# Side-chain swaps in a nanobody designed against PqqD

## The starting design

The target was PqqD, a pyrroloquinoline quinone biosynthesis protein from *Methylacidiphilum caldifontis*.

Target sequence: MDVEMVNRVEIPDWICYERIDNEIIMVDPTTWQYYKLDNYGAVLWEKLVALKGDVKALKNWVFEHFEADPQQMGKDIDLFIQRLVENGILVKPEVEKNPSFQG

Starting nanobody: EVQLLESGGGLVQAGDSLRLSCAASGRTSDISLLGWFRQAPGKEREFVAAINVPKGKPYYADSVKGRFTISRDNAKNTVYLQMNSLKPEDTAIYYCAALGLTYDKKVRALIVKIYWGQGTQVTVSS

Predicted complex (target, then binder):
């Protein structure tokens, strides 16, 4: 039941998204199913895109700019990333998708 | 509202080519994706190809990659599907589809609407 920690992810060129106000709608262009991010998720997504998928840098940025528990923030970011990977929105780069390392 | 009008379907032989057209009219400024789905008799409707309108990026189902090409004429709000090396398995009704995104201030949310054309028959005989 452990959340897999990753340092980088790939953001596929195919994902379509648009931000309006505090929300982002992300659309799978081949199924036309959509996924909604609000508030914190939208902020995380846009920063992750700006950091070109560098999850470690995203965590550092969050730790420096938000005044909540860093351990809980790190877990929240890991869960956010995992959910997007499970939904096919993010891709683990060149590493095994199987959890061959779970510490 | 968005209205979609397909044309270009027909009866052809395996190995032939066809070009489908879809003209979009109405509130086309909100369209994010424009593309094609198809439905063969007794089967579920399936994705064929789409183009992201803001960026112009195309997407294809695995079954048509390398054979079909989607393109768009921005000036005419028209999308095209060039279908080459047609196979009997490509026989279907082809539907133009558009996905629109608009912000509804009353519900304070992005609203997704999908619009469908009436369909055009493509029949590929062996």
């Amino acid at each position: 039941m452990d959340v897999e920690m990753v340092n980088r992810v790939e953001i596929p060129d195919w994902i379509c998204y648009e931000r309006i106000d505090n929300e982002i709608i992300m659309v799978d262009p081949t199924t036309w199913q959509y996924y909604k991010l609000d508030n914190y998720g939208a902020v995380l997504w846009e920063k992750l895109v700006a950091l070109k998928g560098d999850v470690k840098a995203l965590k550092n940025w969050v730790f420096e700019h938000f005044e909540a528990d860093p351990q809980q923030m790190g877990k929240d970011i890991d869960l956010f990333i995992q959910r997007l990977v499970e939904n096919g929105i993010l891709v683990k780069p060149e590493v095994e998708k199987n959890p061959s390392f779970q510490g | 509202e968005v209205q979609l009008l397909e044309s270009g379907g027909g009866l052809v032989q395996a190995g032939d080519s066809l070009r489908l057209s879809c003209a979009a009219s109405g509130r086309t400024s909100d369209i994010s994706l424009l593309g094609w789905f198809r439905q063969a008799p007794g089967k579920e409707r399936e994705f064929v190809a789409a183009i992201n309108v803001p960026k112009g990026k195309p997407y294809y189902a695995d079954s048509v990659k390398g054979r079909f090409t989607i393109s768009r004429d921005n000036a005419k709000n028209t999308v095209y599907l060039q279908m080459n090396s047609l196979k009997p398995e490509d026989t279907a009704i082809y539907y133009c589809a558009a996905l629109g995104l608009t912000y509804d201030k009353k519900v304070r949310a992005l609203i997704v609407k999908i619009y469908w054309g009436q369909g055009t028959q493509v029949t590929v005989s062996s």

Residues are numbered sequentially along each chain, not by an antibody scheme. Every statement about binding came from a predicted structure, and nothing was measured.

The nanobody lay across the target's strands and adjoining loops. Its Leu33, Phe37, Ala97, Leu99 and Ile114 surrounded the target's Trp32, while framework residue Phe47 covered the target's Pro29 and Thr30. CDR2 met the target's Asp13, Trp14 and Cys16, and CDR3 reached its Glu18, Ile20, Ile25 and Tyr34. Each round was compared with the baseline, the best design up to that point.

## The CDR loops along the target's strands

Round 1 put phenylalanine in place of the binder's Ser32 (CDR1), which had no steady contact, and serine in place of Ala109 (CDR3), which grazed the target's Glu23. The predicted effect was positive, and this became the baseline. Phe32 lay against the target's Cys16, Tyr17, Glu18 and Val27, and Ser109 hydrogen-bonded to its Lys36, although the binder's Lys57 lost a salt bridge to Asp13. Either the newly covered surface or the hydrogen bond could have accounted for the gain.

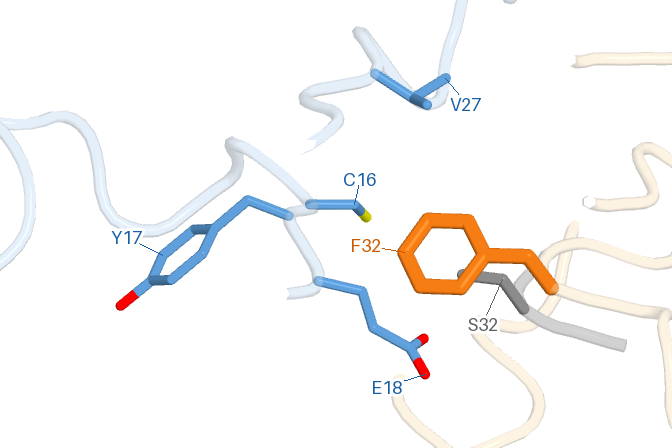
Phenylalanine (orange) in place of the binder's Ser32 (gray), with the target's Cys16, Tyr17, Glu18 and Val27 in blue. In every panel, a dashed line is a polar contact in that particular model; a bond that most other predictions lack is treated as absent in the text.

Round 2 tried isoleucine in place of the binder's Leu34 (CDR1), at the fringe of the target's Trp32, and threonine in place of Asn52 (CDR2), which rested on the target's Cys16. The predicted effect was neutral, so the baseline stood. Both new residues kept the old contacts, as might be expected of similarly sized replacements.

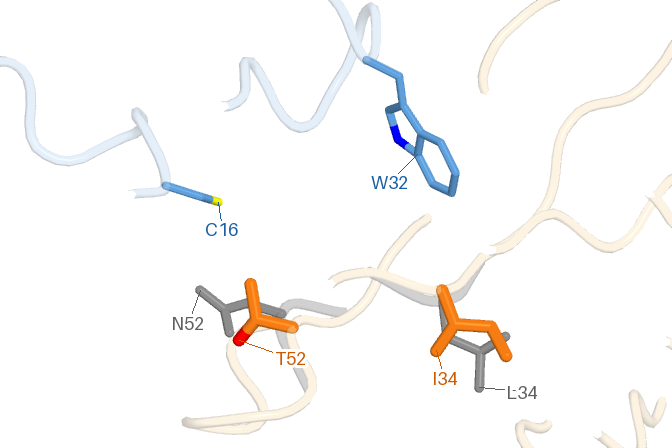
Threonine in place of the binder's Asn52 and isoleucine in place of its Leu34, with the target's Cys16 and Trp32.

In round 3, glycine went in place of CDR3's Arg108, which only brushed the target's Glu23. This too was neutral in the prediction and was not kept. The glycine remained just as peripheral, suggesting that the arginine's charge had contributed little.

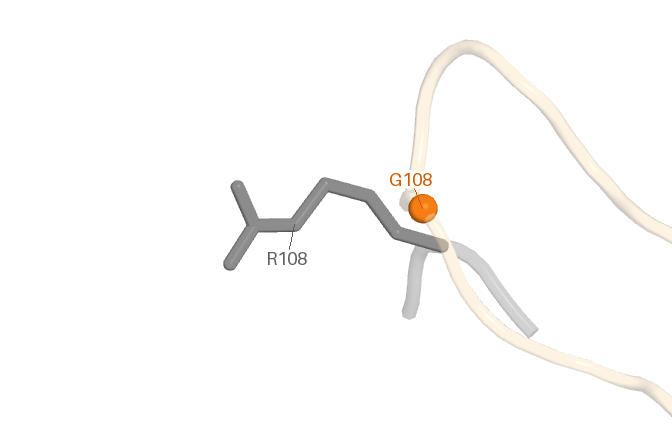
Glycine in place of the binder's Arg108, with no target residue close enough to be drawn.

## Around the target's Pro29 and Trp32

Round 4 placed tyrosine in CDR1 in place of Gly35, which had scarcely reached the target's Trp32. The predicted effect was negative, and glycine stayed. Tyr35 pressed against the target's Pro29 and Trp32, but the binder's Leu33 lost its hold on that tryptophan. The added ring probably intruded on space needed for the existing fit.

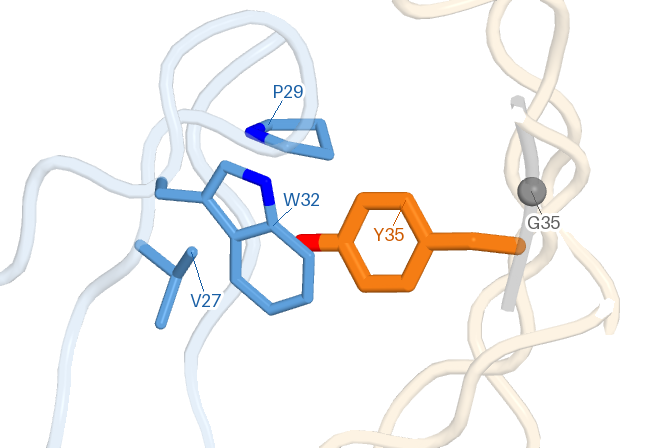
Tyrosine in place of the binder's Gly35, with the target's Val27, Pro29 and Trp32.

Round 5 used phenylalanine in place of the binder's Leu33, then in contact with the target's Val27 and Trp32. The swap had no clear predicted effect and was set aside. The ring extended to the target's Cys16 and Pro29, while the binder's Tyr59 stopped packing against Trp14, so gains and losses may have cancelled.

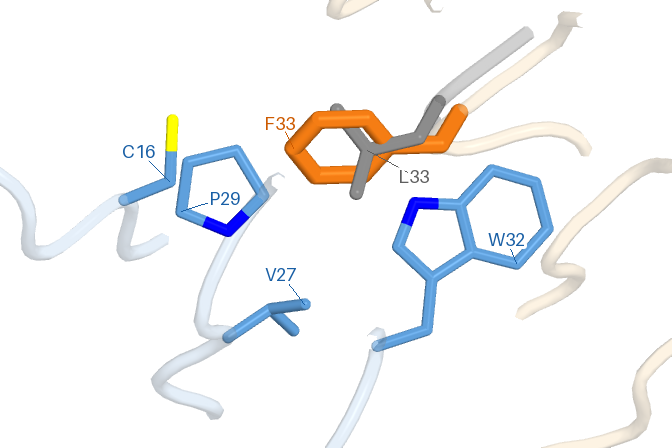
Phenylalanine in place of the binder's Leu33, with the target's Cys16, Val27, Pro29 and Trp32.

Round 6 combined isoleucine in place of CDR2's Tyr59, which spanned the target's Trp14, Cys16 and Pro29, with leucine in place of CDR3's Val112, which lay on the target's Tyr34. Together they had a negative predicted effect and were dropped. Ile59 no longer reached Cys16. Leu112 added contact with the target's Ile25 just as the binder's Leu101 lost it. A shorter reach at 59 or crowding at 112 could have been responsible.

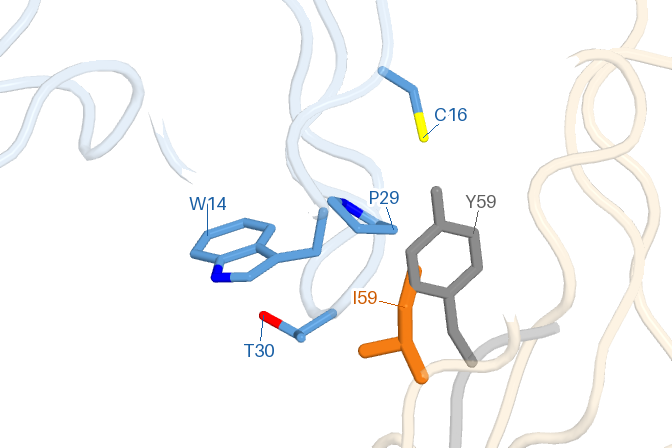
Isoleucine in place of the binder's Tyr59, with the target's Trp14, Cys16, Pro29 and Thr30.

Round 7 introduced asparagine in place of the binder's Gly35, beside the target's Trp32, and leucine in place of Ser109, the hydrogen-bond partner of the target's Lys36. The predicted effect was strongly negative, and neither was kept. The complex could not be modelled reliably, leaving no contacts to interpret. Crowding at 35 and loss of the serine hydroxyl were both plausible causes.

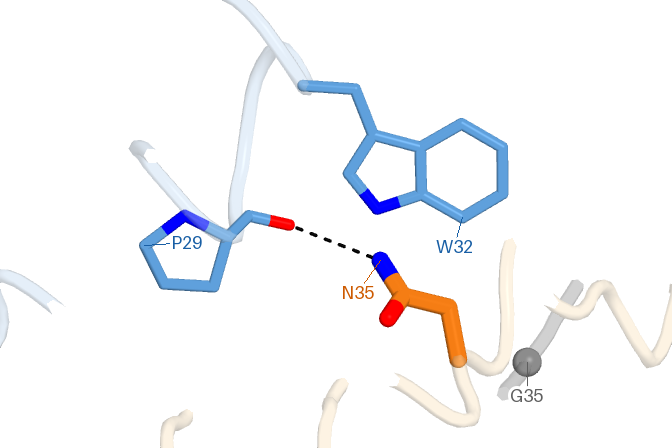
Asparagine in place of the binder's Gly35, with the target's Pro29 and Trp32.

## The target's Glu18 and the neighbouring hydrophobic surface

Round 8 put glutamate in place of the binder's Phe32, which covered the target's Cys16, Tyr17, Glu18 and Val27. It also repeated phenylalanine in place of Leu33, next to the target's Val27 and Trp32. The pair was discarded after a negative predicted effect. Phe33 made the same contacts as in round 5, where it had been neutral alone. Glu32 was therefore the likelier cause, since it gave up the ring's packing and brought a negative charge close to the target's Glu18.

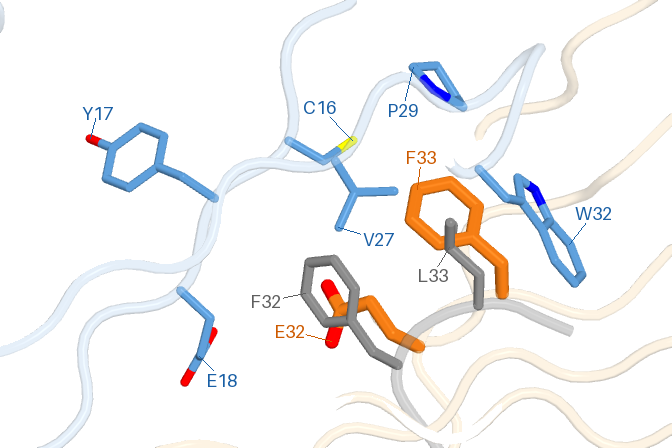
Glutamate and phenylalanine in place of the binder's Phe32 and Leu33, respectively, with the target's Cys16, Tyr17, Glu18, Val27, Pro29 and Trp32.

Round 9 paired asparagine in place of the binder's Leu34, marginal to the target's Trp32, with isoleucine in place of CDR3's Leu101, which touched the target's Ile25. The predicted effect was positive, and both entered the baseline. Asn34 stayed marginal, whereas Ile101 met both Ile20 and Ile25 of the target. The binder's Ser109 also gained a hydrogen bond to the target's Glu23, and Leu110 settled against that residue. The contacts suggested a better-seated CDR3, although neither swap was tested alone.

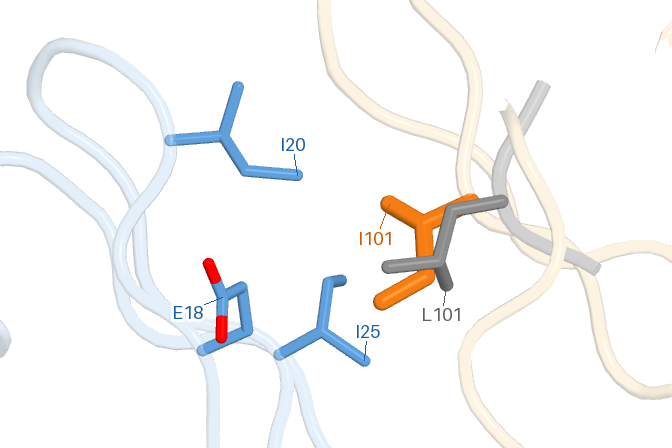
Isoleucine in place of the binder's Leu101, with the target's Glu18, Ile20 and Ile25.

Round 10 tested asparagine in place of the binder's Phe32, over the target's Cys16, Tyr17, Glu18 and Val27, and methionine in place of CDR3's Ala98, barely within reach of the target's Trp32. With a negative predicted effect, the pair went no further. Asn32 hydrogen-bonded to the target's Glu18, and Met98 added no real contact. A neutral hydrogen bond may have been a poor exchange for the ring, though methionine could have shared the blame.

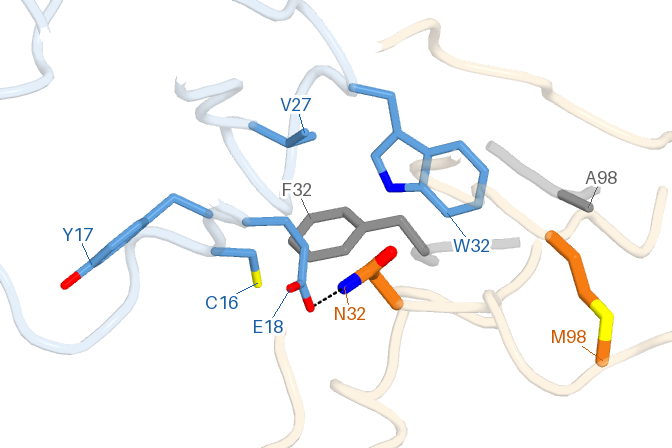
Asparagine in place of the binder's Phe32 and methionine in place of its Ala98, with the target's Cys16, Tyr17, Glu18, Val27 and Trp32.

## The target's Trp32 and the CDR2 edge

Round 11 brought lysine in place of the binder's Gly35, near the target's Trp32, and arginine in place of Lys57, then hydrogen-bonded to the backbone of the target's Asp13. A strongly negative predicted effect left the baseline unchanged. Arg57 preserved the backbone bond. Lys35 lay against Trp32, while CDR3 lost contacts with the target's Glu23 and Ile25. Lysine was the likelier source of strain, as every design with a side chain at 35 had fared worse.

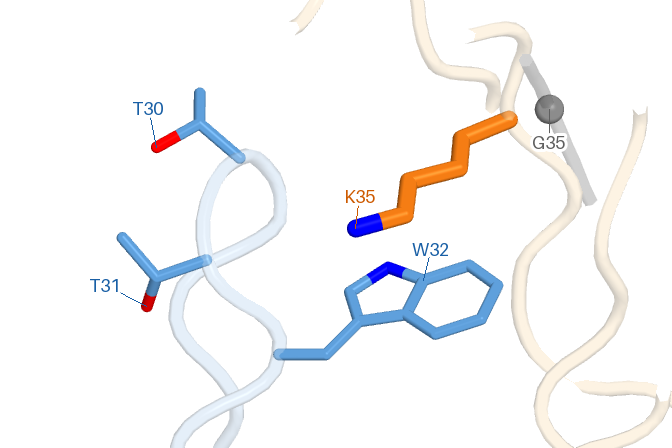
Lysine in place of the binder's Gly35, with the target's Thr30, Thr31 and Trp32.

Round 12 set leucine in place of the binder's Asn52, by then only brushing the target's Cys16, and arginine in place of Val112, which sat on the target's Ile25 and Tyr34. The predicted effect was negative, and both were dropped. Leu52 packed against Cys16. Arg112 kept Tyr34 and bonded to the target's Trp32 backbone, but left Ile25, and the binder's Leu110 lost its contacts with Glu23. The long, charged side chain may have unsettled CDR3, though its role was not isolated.

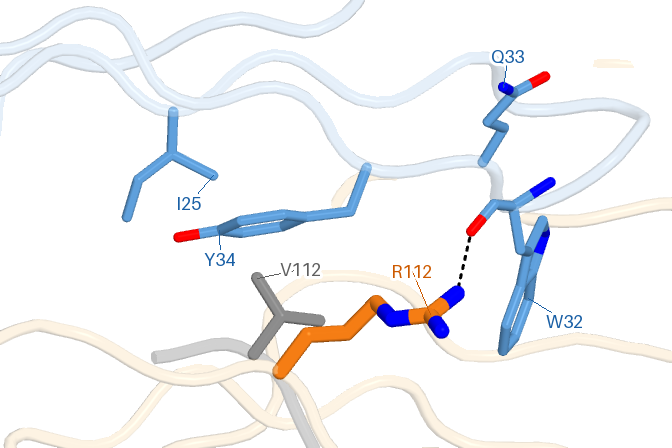
Arginine in place of the binder's Val112, with the target's Ile25, Trp32, Gln33 and Tyr34.

Round 13 tried tryptophan in place of CDR3's Leu99, which contacted the target's Val27 and Trp32. Its predicted effect was negative, so leucine remained. Trp99 kept those contacts, added the target's Ile25 and Tyr34, and hydrogen-bonded to the Trp32 backbone. However, the binder's Phe32 lost the target's Tyr17, Ser109 lost its bond to Glu23, and Leu110 stopped packing there. The bulky ring apparently made its contacts at the expense of others.

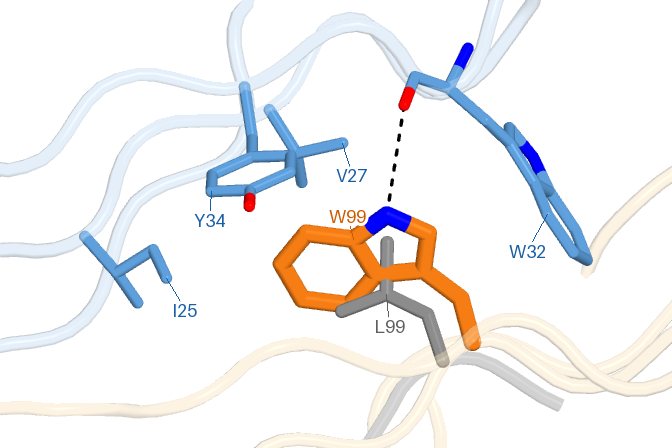
Tryptophan in place of the binder's Leu99, with the target's Ile25, Val27, Trp32 and Tyr34.

## The target's strands from Cys16 to Val27

In round 14, alanine went in place of the binder's Phe32, removing the ring that lay on the target's Cys16, Tyr17, Glu18 and Val27. The predicted effect was negative, and phenylalanine was retained. Ala32 made no lasting contact, and the binder's Ile101 lost the target's Ile20. This lone swap supported the inference that position 32 needed a side chain large enough to engage the strand.

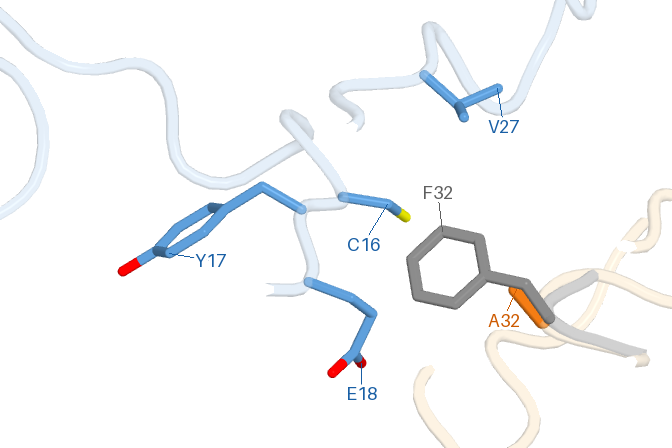
Alanine in place of the binder's Phe32, with the target's Cys16, Tyr17, Glu18 and Val27.

Round 15 put phenylalanine in place of the binder's Asn52, lightly touching the target's Cys16, and tyrosine in place of CDR3's Ala97, which sat against the target's Trp32. The predicted effect was strongly negative, and the baseline held. Phe52 met the target's Cys16 and Tyr17, while Tyr97 left Trp32 and bonded to the target's Pro29 backbone. The binder's Trp116 came onto Trp32, but Leu33 came off it. The pocket seemed to have been rearranged by the added bulk, although the two swaps could not be separated.

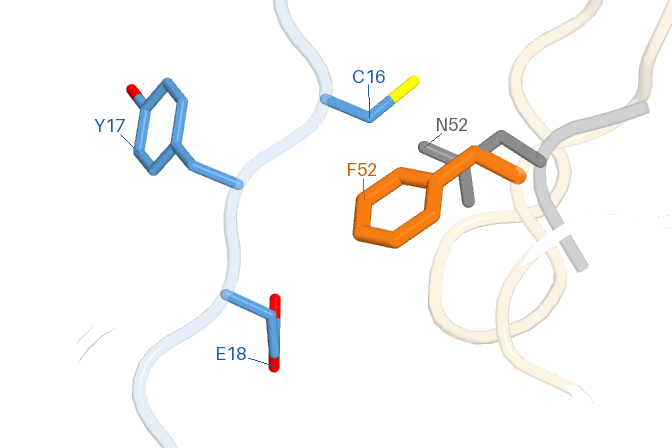
Phenylalanine in place of the binder's Asn52, with the target's Cys16, Tyr17 and Glu18.

Round 16 used alanine in place of CDR3's Leu110. The leucine contacted the target's Ile20, Glu23 and Ile25, and its backbone hydrogen-bonded to Glu23 and Lys36. The swap had a positive predicted effect and joined the baseline. Ala110 kept both isoleucine contacts and the backbone bonds. The binder's Tyr103 now lay on the target's Ile20 and Asp21, and Tyr59 bonded to the target's Trp14 backbone. The smaller side chain probably let the loop settle more closely.

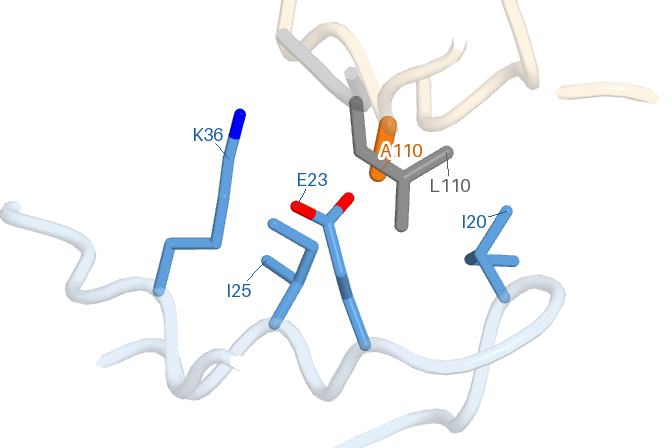
Alanine in place of the binder's Leu110, with the target's Ile20, Glu23, Ile25 and Lys36.

Round 17 tested arginine in place of the binder's Phe32, still resting on the target's Cys16, Tyr17, Glu18 and Val27. The predicted effect was neutral, and phenylalanine stayed. Arg32 formed a salt bridge with the target's Glu18, and the binder's Tyr103 gained a hydrogen bond to Asp21. Charge pairing apparently made up for the lost ring packing.

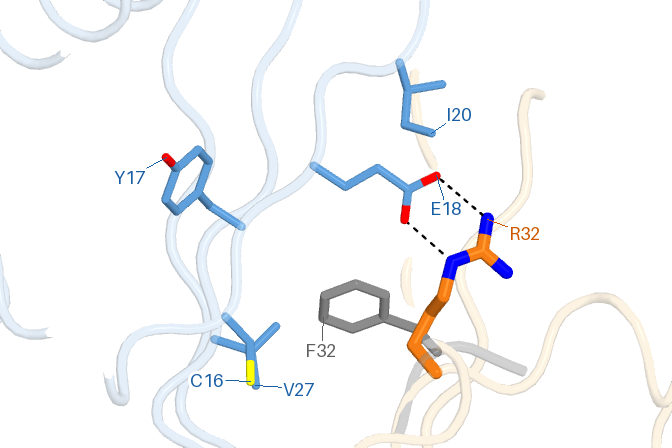
Arginine in place of the binder's Phe32, with the target's Cys16, Tyr17, Glu18, Ile20 and Val27.

## The resulting interface

The best design came from round 16 and carried Phe32, Asn34, Ile101, Ser109 and Ala110. Its predicted binding was far better than that of the start, with moderate confidence in the modelled interface.

Final nanobody: EVQLLESGGGLVQAGDSLRLSCAASGRTSDIFLNGWFRQAPGKEREFVAAINVPKGKPYYADSVKGRFTISRDNAKNTVYLQMNSLKPEDTAIYYCAALGITYDKKVRSAIVKIYWGQGTQVTVSS

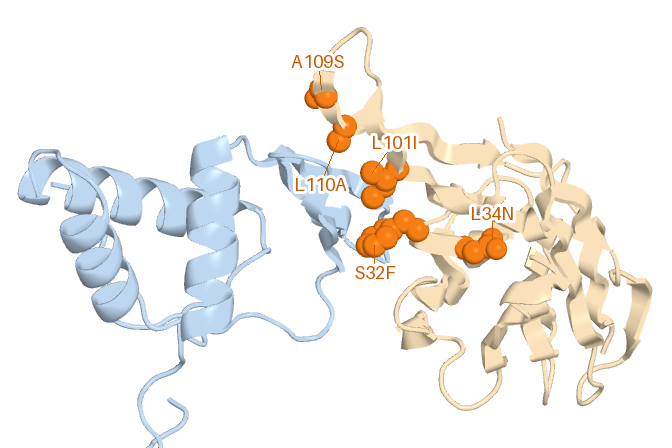
The final complex, with the target pale blue, the binder pale orange and side chains that differ from the start as orange spheres.

The predictions favor a hydrophobic pocket around the target's Trp32, lined by the binder's Leu33, Phe37, Ala50, Ala97, Leu99 and Ile114, with glycine kept at 35. Alongside it, the binder's Phe47 covers the target's Pro29 and Thr30, and Tyr59 spans Trp14, Cys16 and Pro29. Extra bulk was tolerated at binder position 33, but was unfavorable at 35 and 99, and possibly at 97.

At binder position 32, the predictions favor an aromatic ring over the target's strand or, about equally, arginine paired with its Glu18. Designs with small or acidic residues there did worse.

In CDR3, they favor compact hydrophobic residues over the target's Ile20, Ile25 and Tyr34: isoleucine at 101, alanine at 110 and valine at 112. Ser109 and the backbone of 110 supply hydrogen bonds to the target's Glu23 and Lys36. Of these CDR3 choices, only alanine at 110 was tested alone. Throughout, the predictions argue against enlarging a side chain to gain local contacts when doing so displaces its neighbours.